# Editing a nanobody against a clostridial DnaJ domain protein

The target is a DnaJ domain-containing protein from Clostridia.

Target sequence: MPNPFETLGIDRAADRKAIHQAYRSLARRWHPDRFAAGPERAWAEGRMVEINSAYAECLRLAGSPSLEEESALADAEQLLRDNQPMHARRLLMGMAGRCPQWNYLFGRALSMLNEHEKAATYLGVAARQRPDNVEYARAYQEAEGKLYASRKHAFRRIFARGG

The site is mostly helical. It combines aromatic residues (Trp30, Phe35, Trp43) with arginines (Arg28, Arg29, Arg34, Arg47), along with Ser25, Ala36, Pro39 and the acidic Glu40.

Starting nanobody: QVQLQESGGGLVQAGGSLRLSCAASGSTIRNLIVGWYRQAPGKQREFVAISDSTSANYAGSVKGRFTISRDNAKNTVYLQMNSLEPEDTAVYYCNVRTDDGSYWGQGTQVTVSA

In silico complex, binder last:
């Protein structure tokens, strides 16, 4: 199958709303009733079949990374496993696409760098983007707990000194 | 609103070639359906060629002899006509279809002499 995002004329990172909007425009433009009976209507009917197929495939792939992005995301995850969060952050910041997995890995990198407020922000985005993903939800809850504990510790240190 | 201006018509002997141009203004044609139709004297307008950005379709009588193309940078549609026959004599009309309607040029005369 050709690239279904190219068939709809939209970016590979398009969300479901953008996919639906592109489909509605193409379906209106290619509606067979707008063509006189004969070869042009037959051609339009064939184009509608292709557009319908691409729409279904884009919805299935929505938020999924490209093959090149999948490789970069795998490298970033390995760097995190090797306790190299600064390198993982740098690699992730160089990527154009920010899919749910990107948000998850970036938030994990920030958490390992003790940037707990930012970590919770990105992990929260990933968890909302994929609410059925148990790991994203777990990571978000962990980051929120670390943020709360960090604020609590800073508060206690200030008041202990002030006496 | 799309405006279309055809050019390139004229008188040509049978077996010859012509290239018709259709300059569009008021909208880009990049993602639009474009086509060519023709009308001979005393006959109904008939389909010649139609395309989108990825494919094209032709009337059986012109398949293999005519080619529709476009140049998005110039916002122009072309019809390359080879192996012309007297039966190809007609006024040729450019057509562009948008989400909301279709637009036509004023036509350019092609006359093929025996």

Numbering is sequential along each chain, with no antibody scheme. All structures are predicted, and every binding outcome is computed from them rather than measured. Each design is built on and compared with the incumbent, the best so far.

## I33L/G101P

With I33L/G101P, affinity is predicted to decrease. Binder Ile33 rests against target Arg29, Trp30 and Phe35, while binder Gly101 makes a backbone hydrogen bond with target Arg34. The variant cannot be placed reliably. Proline may distort CDR3, but either edit could be responsible.

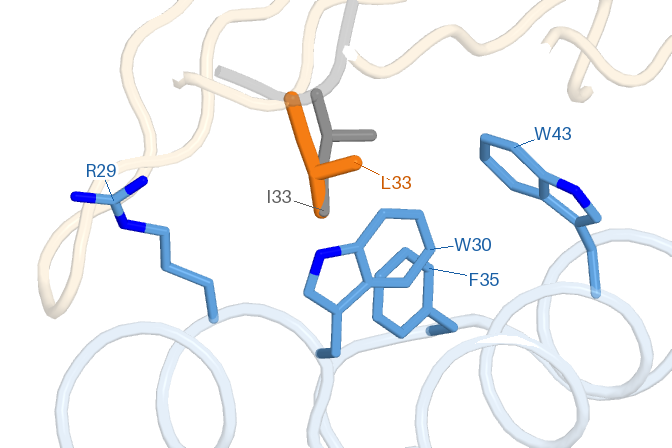
I33L beside target Arg29, Trp30, Phe35 and Trp43, with the old side chain gray, the new orange and the target's residues blue. Throughout, dashed lines are the polar contacts of just the one model drawn; the text follows the consensus of the predictions, so the two can differ.

## S51N/D99S

The predicted binding verdict on S51N/D99S: worsened. Binder Ser51 only grazes target Trp43, whereas binder Asp99 forms a salt bridge with target Arg29. No dependable pose emerges. Losing that charge is a plausible cause, though S51N may contribute.

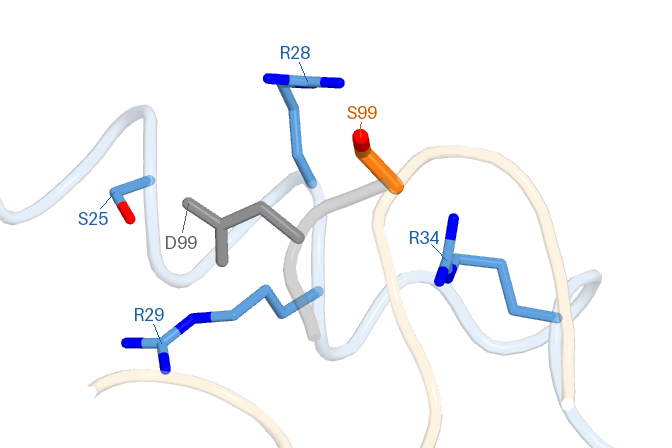
D99S with target Ser25, Arg28, Arg29 and Arg34.

## D52L/S55G

The D52L/S55G design is expected to bind more weakly than the incumbent. Binder Asp52 lies against target Trp30 and Trp43 and pairs with Arg47; binder Ser55 hydrogen-bonds to the same Trp43. The edits remove both carboxylate and hydroxyl, and the pose becomes uncertain.

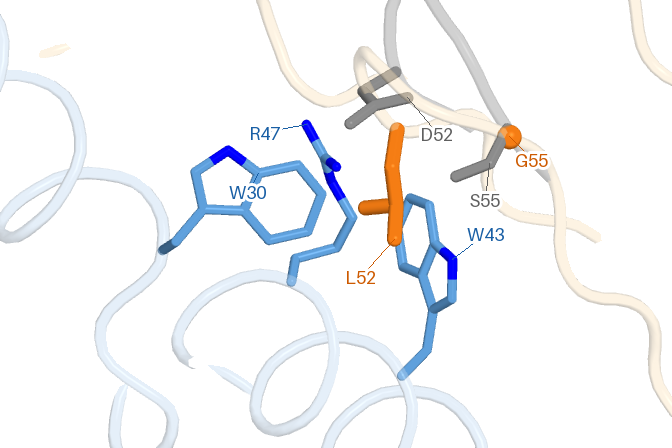
D52L/S55G overlaid on the earlier pose, with target Trp30, Trp43 and Arg47.

## I50W/T54E

I50W/T54E is a predicted impairment. Binder Ile50 contacts target Phe35 and Trp43, and binder Thr54 just reaches target Arg47. Tryptophan may be too bulky here, although paired edits and an unresolved pose leave that unproven.

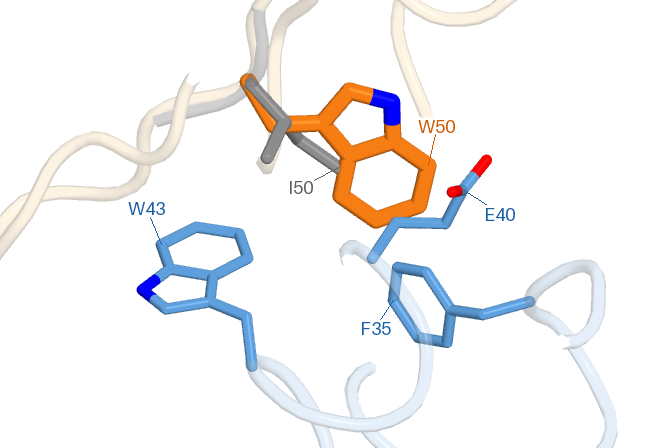
I50W overlaid on the earlier pose, with target Phe35, Glu40 and Trp43.

## T98N

With T98N, predicted affinity stays about the same. Binder Asn98 keeps threonine's backbone hydrogen bond with target Arg34, which may explain the tolerance. New packing of binder Tyr37 on target Glu40 and binder Asp99 on target Ser25 brings no clear benefit, so the starting design remains the incumbent.

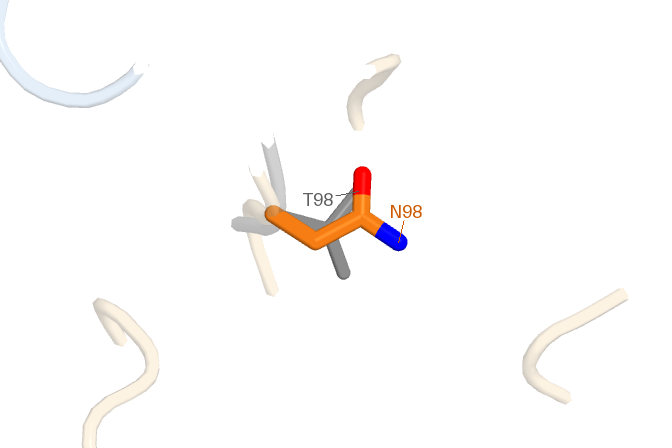
T98N, with no target residue near enough to draw.

## D99Y

The computed verdict on D99Y: binding worsens. Binder Asp99 provides a salt bridge to target Arg29 and a backbone hydrogen bond with target Arg34; with tyrosine, no convincing complex appears. This lone edit suggests that a small acid suits this arginine-rich patch better than a neutral ring.

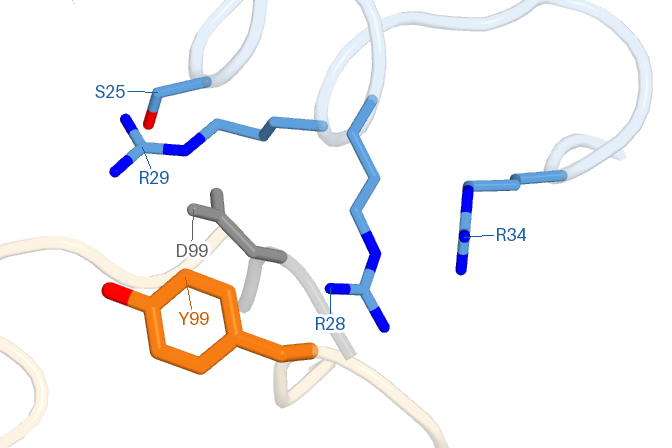
D99Y with target Ser25, Arg28, Arg29 and Arg34.

## N57V

The N57V design is predicted to bind more strongly than the incumbent. In CDR2, binder Asn57 hydrogen-bonds to the backbone of target Pro39 and leans on Trp43. Valine gives up the bond and packs against both rings, which probably suit a nonpolar neighbor better.

Elsewhere, binder Ile33 reaches target Trp43, binder Asp99 settles against target Ser25, and binder Asp100 gains a salt bridge with target Arg28. N57V is carried forward.

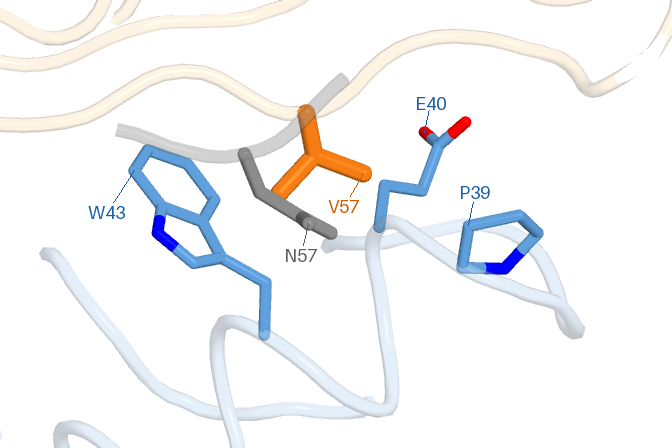
N57V with target Pro39, Glu40 and Trp43.

## D99Y/G101W

D99Y/G101W is a large predicted impairment. In the incumbent, binder Asp99 hydrogen-bonds to target Ser25 and pairs with Arg29, while binder Gly101 has its backbone bond with target Arg34. The variant has no trustworthy pose. D99Y is already unfavorable alone, so tryptophan's share is unclear.

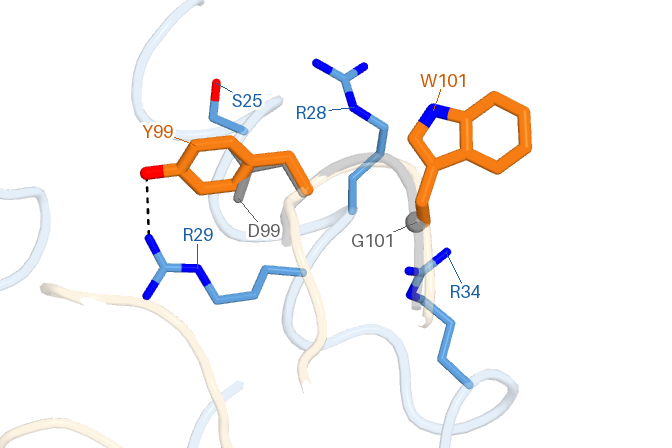
D99Y/G101W with target Ser25, Arg28, Arg29 and Arg34.

## I33M/D52A

With I33M/D52A, affinity is expected to fall sharply. Binder Ile33 spans the target's aromatic patch, and binder Asp52 pairs with target Arg47. Flexible methionine may fit less snugly, and alanine cannot form a salt bridge, but the variant's placement is too uncertain to inspect.

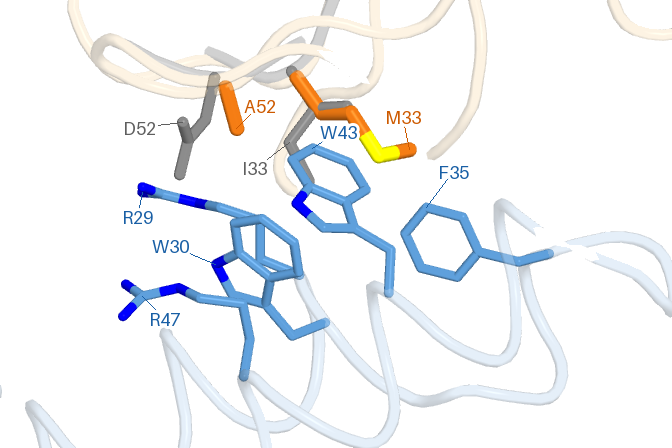
I33M/D52A overlaid on the earlier pose, with target Arg29, Trp30, Phe35, Trp43 and Arg47.

## S55Y/T98Q

The predicted verdict on S55Y/T98Q: much worse binding. Binder Ser55 hydrogen-bonds to target Trp43, and binder Thr98 has a backbone bond with target Arg34. The variant finds no settled pose. Because position 98 tolerates asparagine, suspicion leans toward the bulky tyrosine, without clearing glutamine.

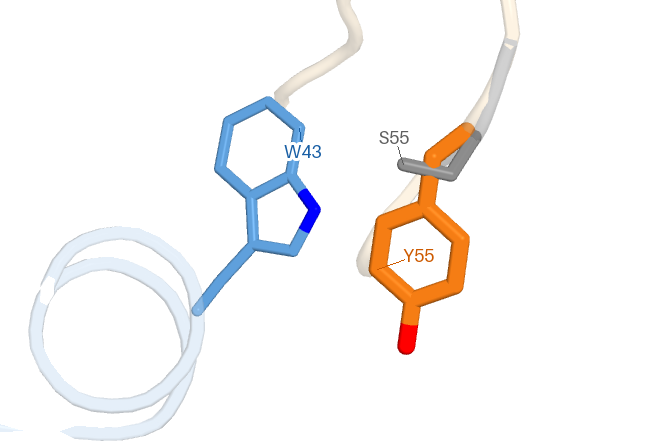
S55Y overlaid on the earlier pose, with target Trp43.

## R97Y/T98G

The R97Y/T98G design is modelled as binding far more weakly than the incumbent. Binder Arg97 bonds to the target's Arg34 backbone, lies against Phe35 and pairs with Glu40. Tyrosine lacks that positive charge, and glycine in place of binder Thr98 may loosen CDR3. No reliable arrangement emerges.

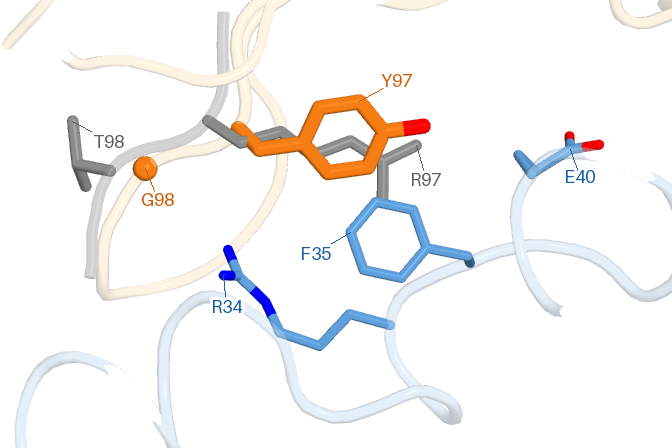
R97Y/T98G with target Arg34, Phe35 and Glu40.

## I33L/Y58R

I33L/Y58R is a large computed setback. Binder Tyr58 only brushes target Pro39, whereas binder Ile33 sits against target Arg29 and the aromatic patch. The new contacts are undetermined. Isoleucine's shape may matter, although neither edit is isolated.

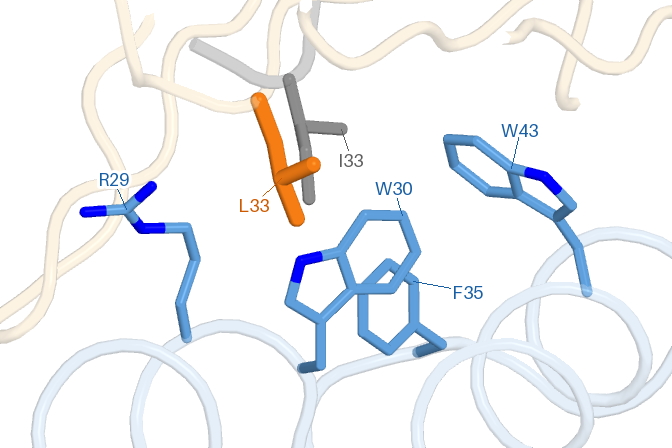
I33L with target Arg29, Trp30, Phe35 and Trp43.

## S102R

With S102R, predicted affinity decreases. Binder Ser102 lightly touches target Arg34, but arginine makes no lasting target contact, perhaps because like charges repel. Binder Asp99 takes over the salt bridge to target Arg28 from Asp100. Binder Gly101 also loses its bond with target Arg34, and binder Val57 its packing against target Pro39.

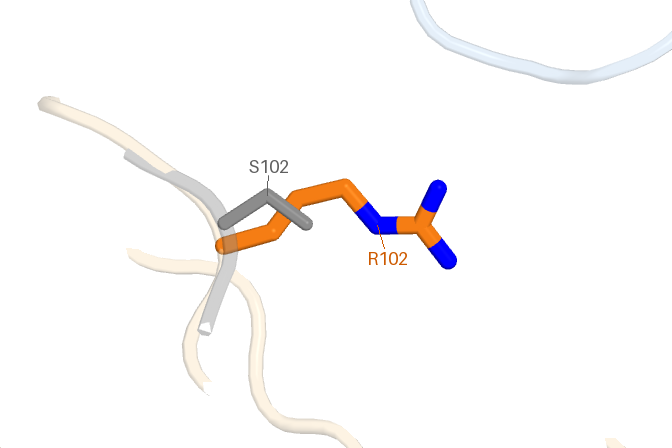
S102R, with no target residue near enough to draw.

## D52A

The computed binding verdict on D52A: greatly worsened. Trimming binder Asp52 removes the charge that pairs with target Arg47 and shortens the side chain lying against target Trp30 and Trp43. The pose becomes unreliable. This edit alone could account for the I33M/D52A result.

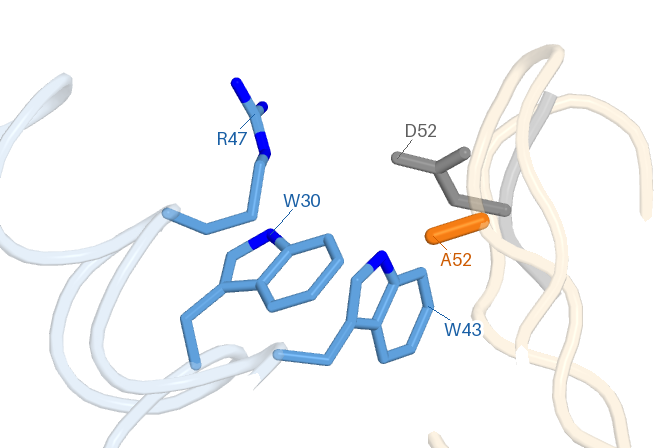
D52A overlaid on the earlier pose, with target Trp30, Trp43 and Arg47.

## A56P

The A56P design is expected to bind more weakly than the incumbent. Binder Ala56 has no persistent target contact and the variant has no clear pose, so contacts do not explain this. Proline may bend CDR2 and displace its neighbors.

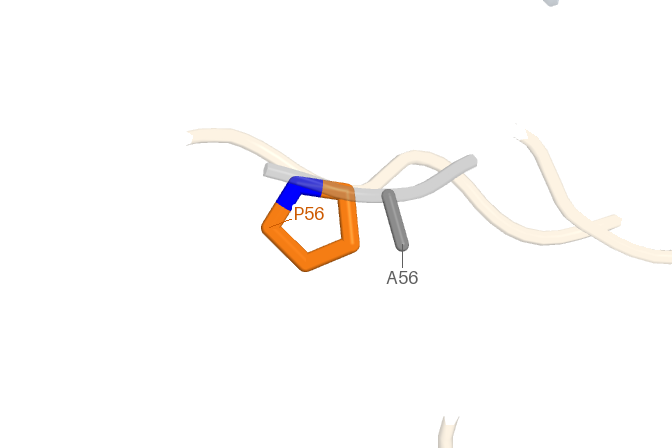
A56P, with no target residue near enough to draw.

## I50T

I50T is a predicted improvement. Binder Ile50 touches target Phe35 and Trp43; threonine gives up Phe35, keeps Trp43, and both packs against and hydrogen-bonds to target Glu40. A compact side chain with a hydroxyl seems to suit this boundary between aromatic and acidic surface.

Binder Val57 also gains contact with target Glu40, while binder Phe47 loses contact with target Pro39. I50T joins N57V in the incumbent.

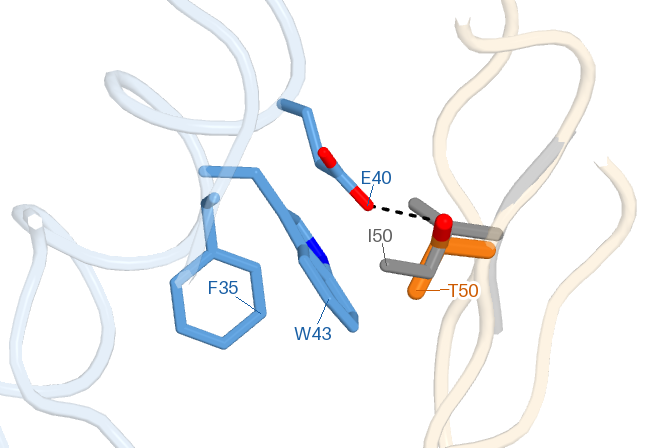
I50T with target Phe35, Glu40 and Trp43.

## L32T/S102D

With L32T/S102D, affinity is predicted to increase. Binder position 32, in CDR1, makes no consistent target contact before or after. Binder Asp102 turns serine's glancing contact with target Arg34 into a salt bridge. Charge pairing would explain both this result and that of S102R, though L32T may contribute. Both edits are kept.

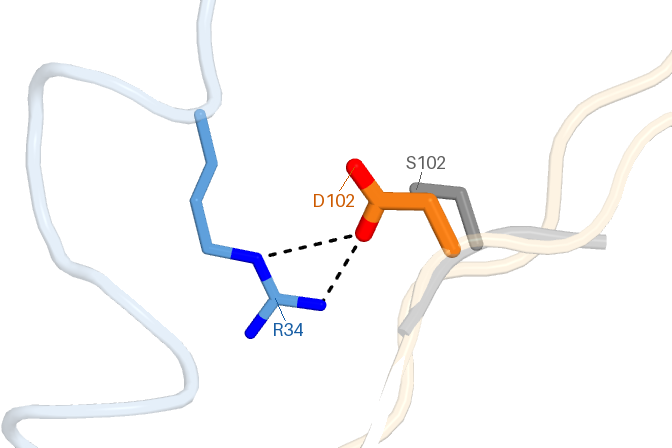
S102D with target Arg34.

## Y58F/G101L

The predicted binding verdict on Y58F/G101L: improved. Binder Phe58 skims target Pro39 as tyrosine does, and binder Leu101 preserves glycine's backbone bond with target Arg34. Binder Asp99 gains a backbone bond with that arginine too. Leucine may steady CDR3, but the contacts cannot divide the credit. Both edits are kept.

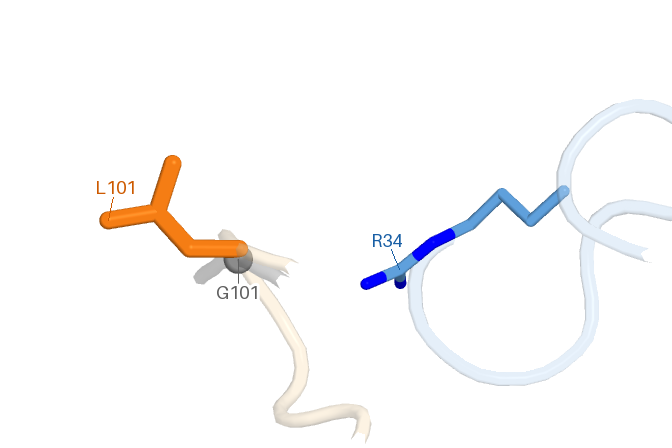
G101L with target Arg34.

## L32T/I50T/N57V/Y58F/G101L/S102D

The overall best design carries these edits. It is predicted to bind far better than the start, with a confidently modelled interface.

Final sequence: QVQLQESGGGLVQAGGSLRLSCAASGSTIRNTIVGWYRQAPGKQREFVATSDSTSAVFAGSVKGRFTISRDNAKNTVYLQMNSLEPEDTAVYYCNVRTDDLDYWGQGTQVTVSA

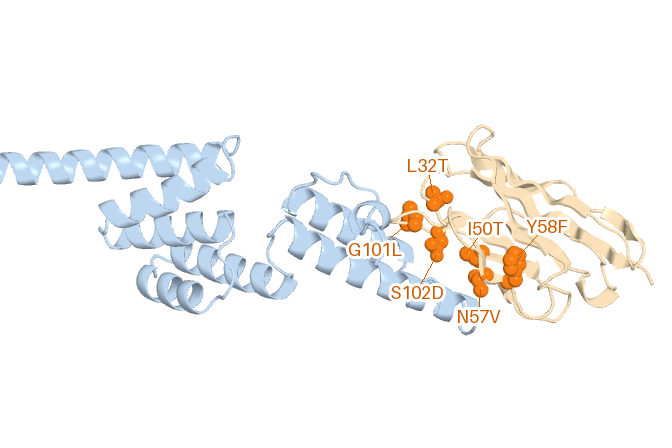
The final complex, with the target pale blue, the binder pale orange and side chains that differ from the start as orange spheres.

## What this target wants

The predictions favor acids facing the target's arginines: binder Asp52, Asp99, Asp100 and Asp102 pair with target Arg47, Arg29, Arg28 and Arg34, respectively. Single edits support Asp52 and Asp99 most directly.

Around target Trp43, they favor compact binder side chains: nonpolar Ile33 and Val57, and hydroxyl-bearing Thr50 and Ser55. Target Glu40 takes hydrogen bonds from binder Tyr37 and Thr50 and a salt bridge from binder Arg97. Binder positions 98 and 101 use backbone bonds and allow some variation.

The predictions argue against neutralizing binder Asp52 or Asp99, placing arginine at 102, or putting proline at 56. Large aromatics at 50, 55, 97 or 101, proline at 101 and replacements for Ile33 also look unfavorable, though that evidence comes only from paired edits.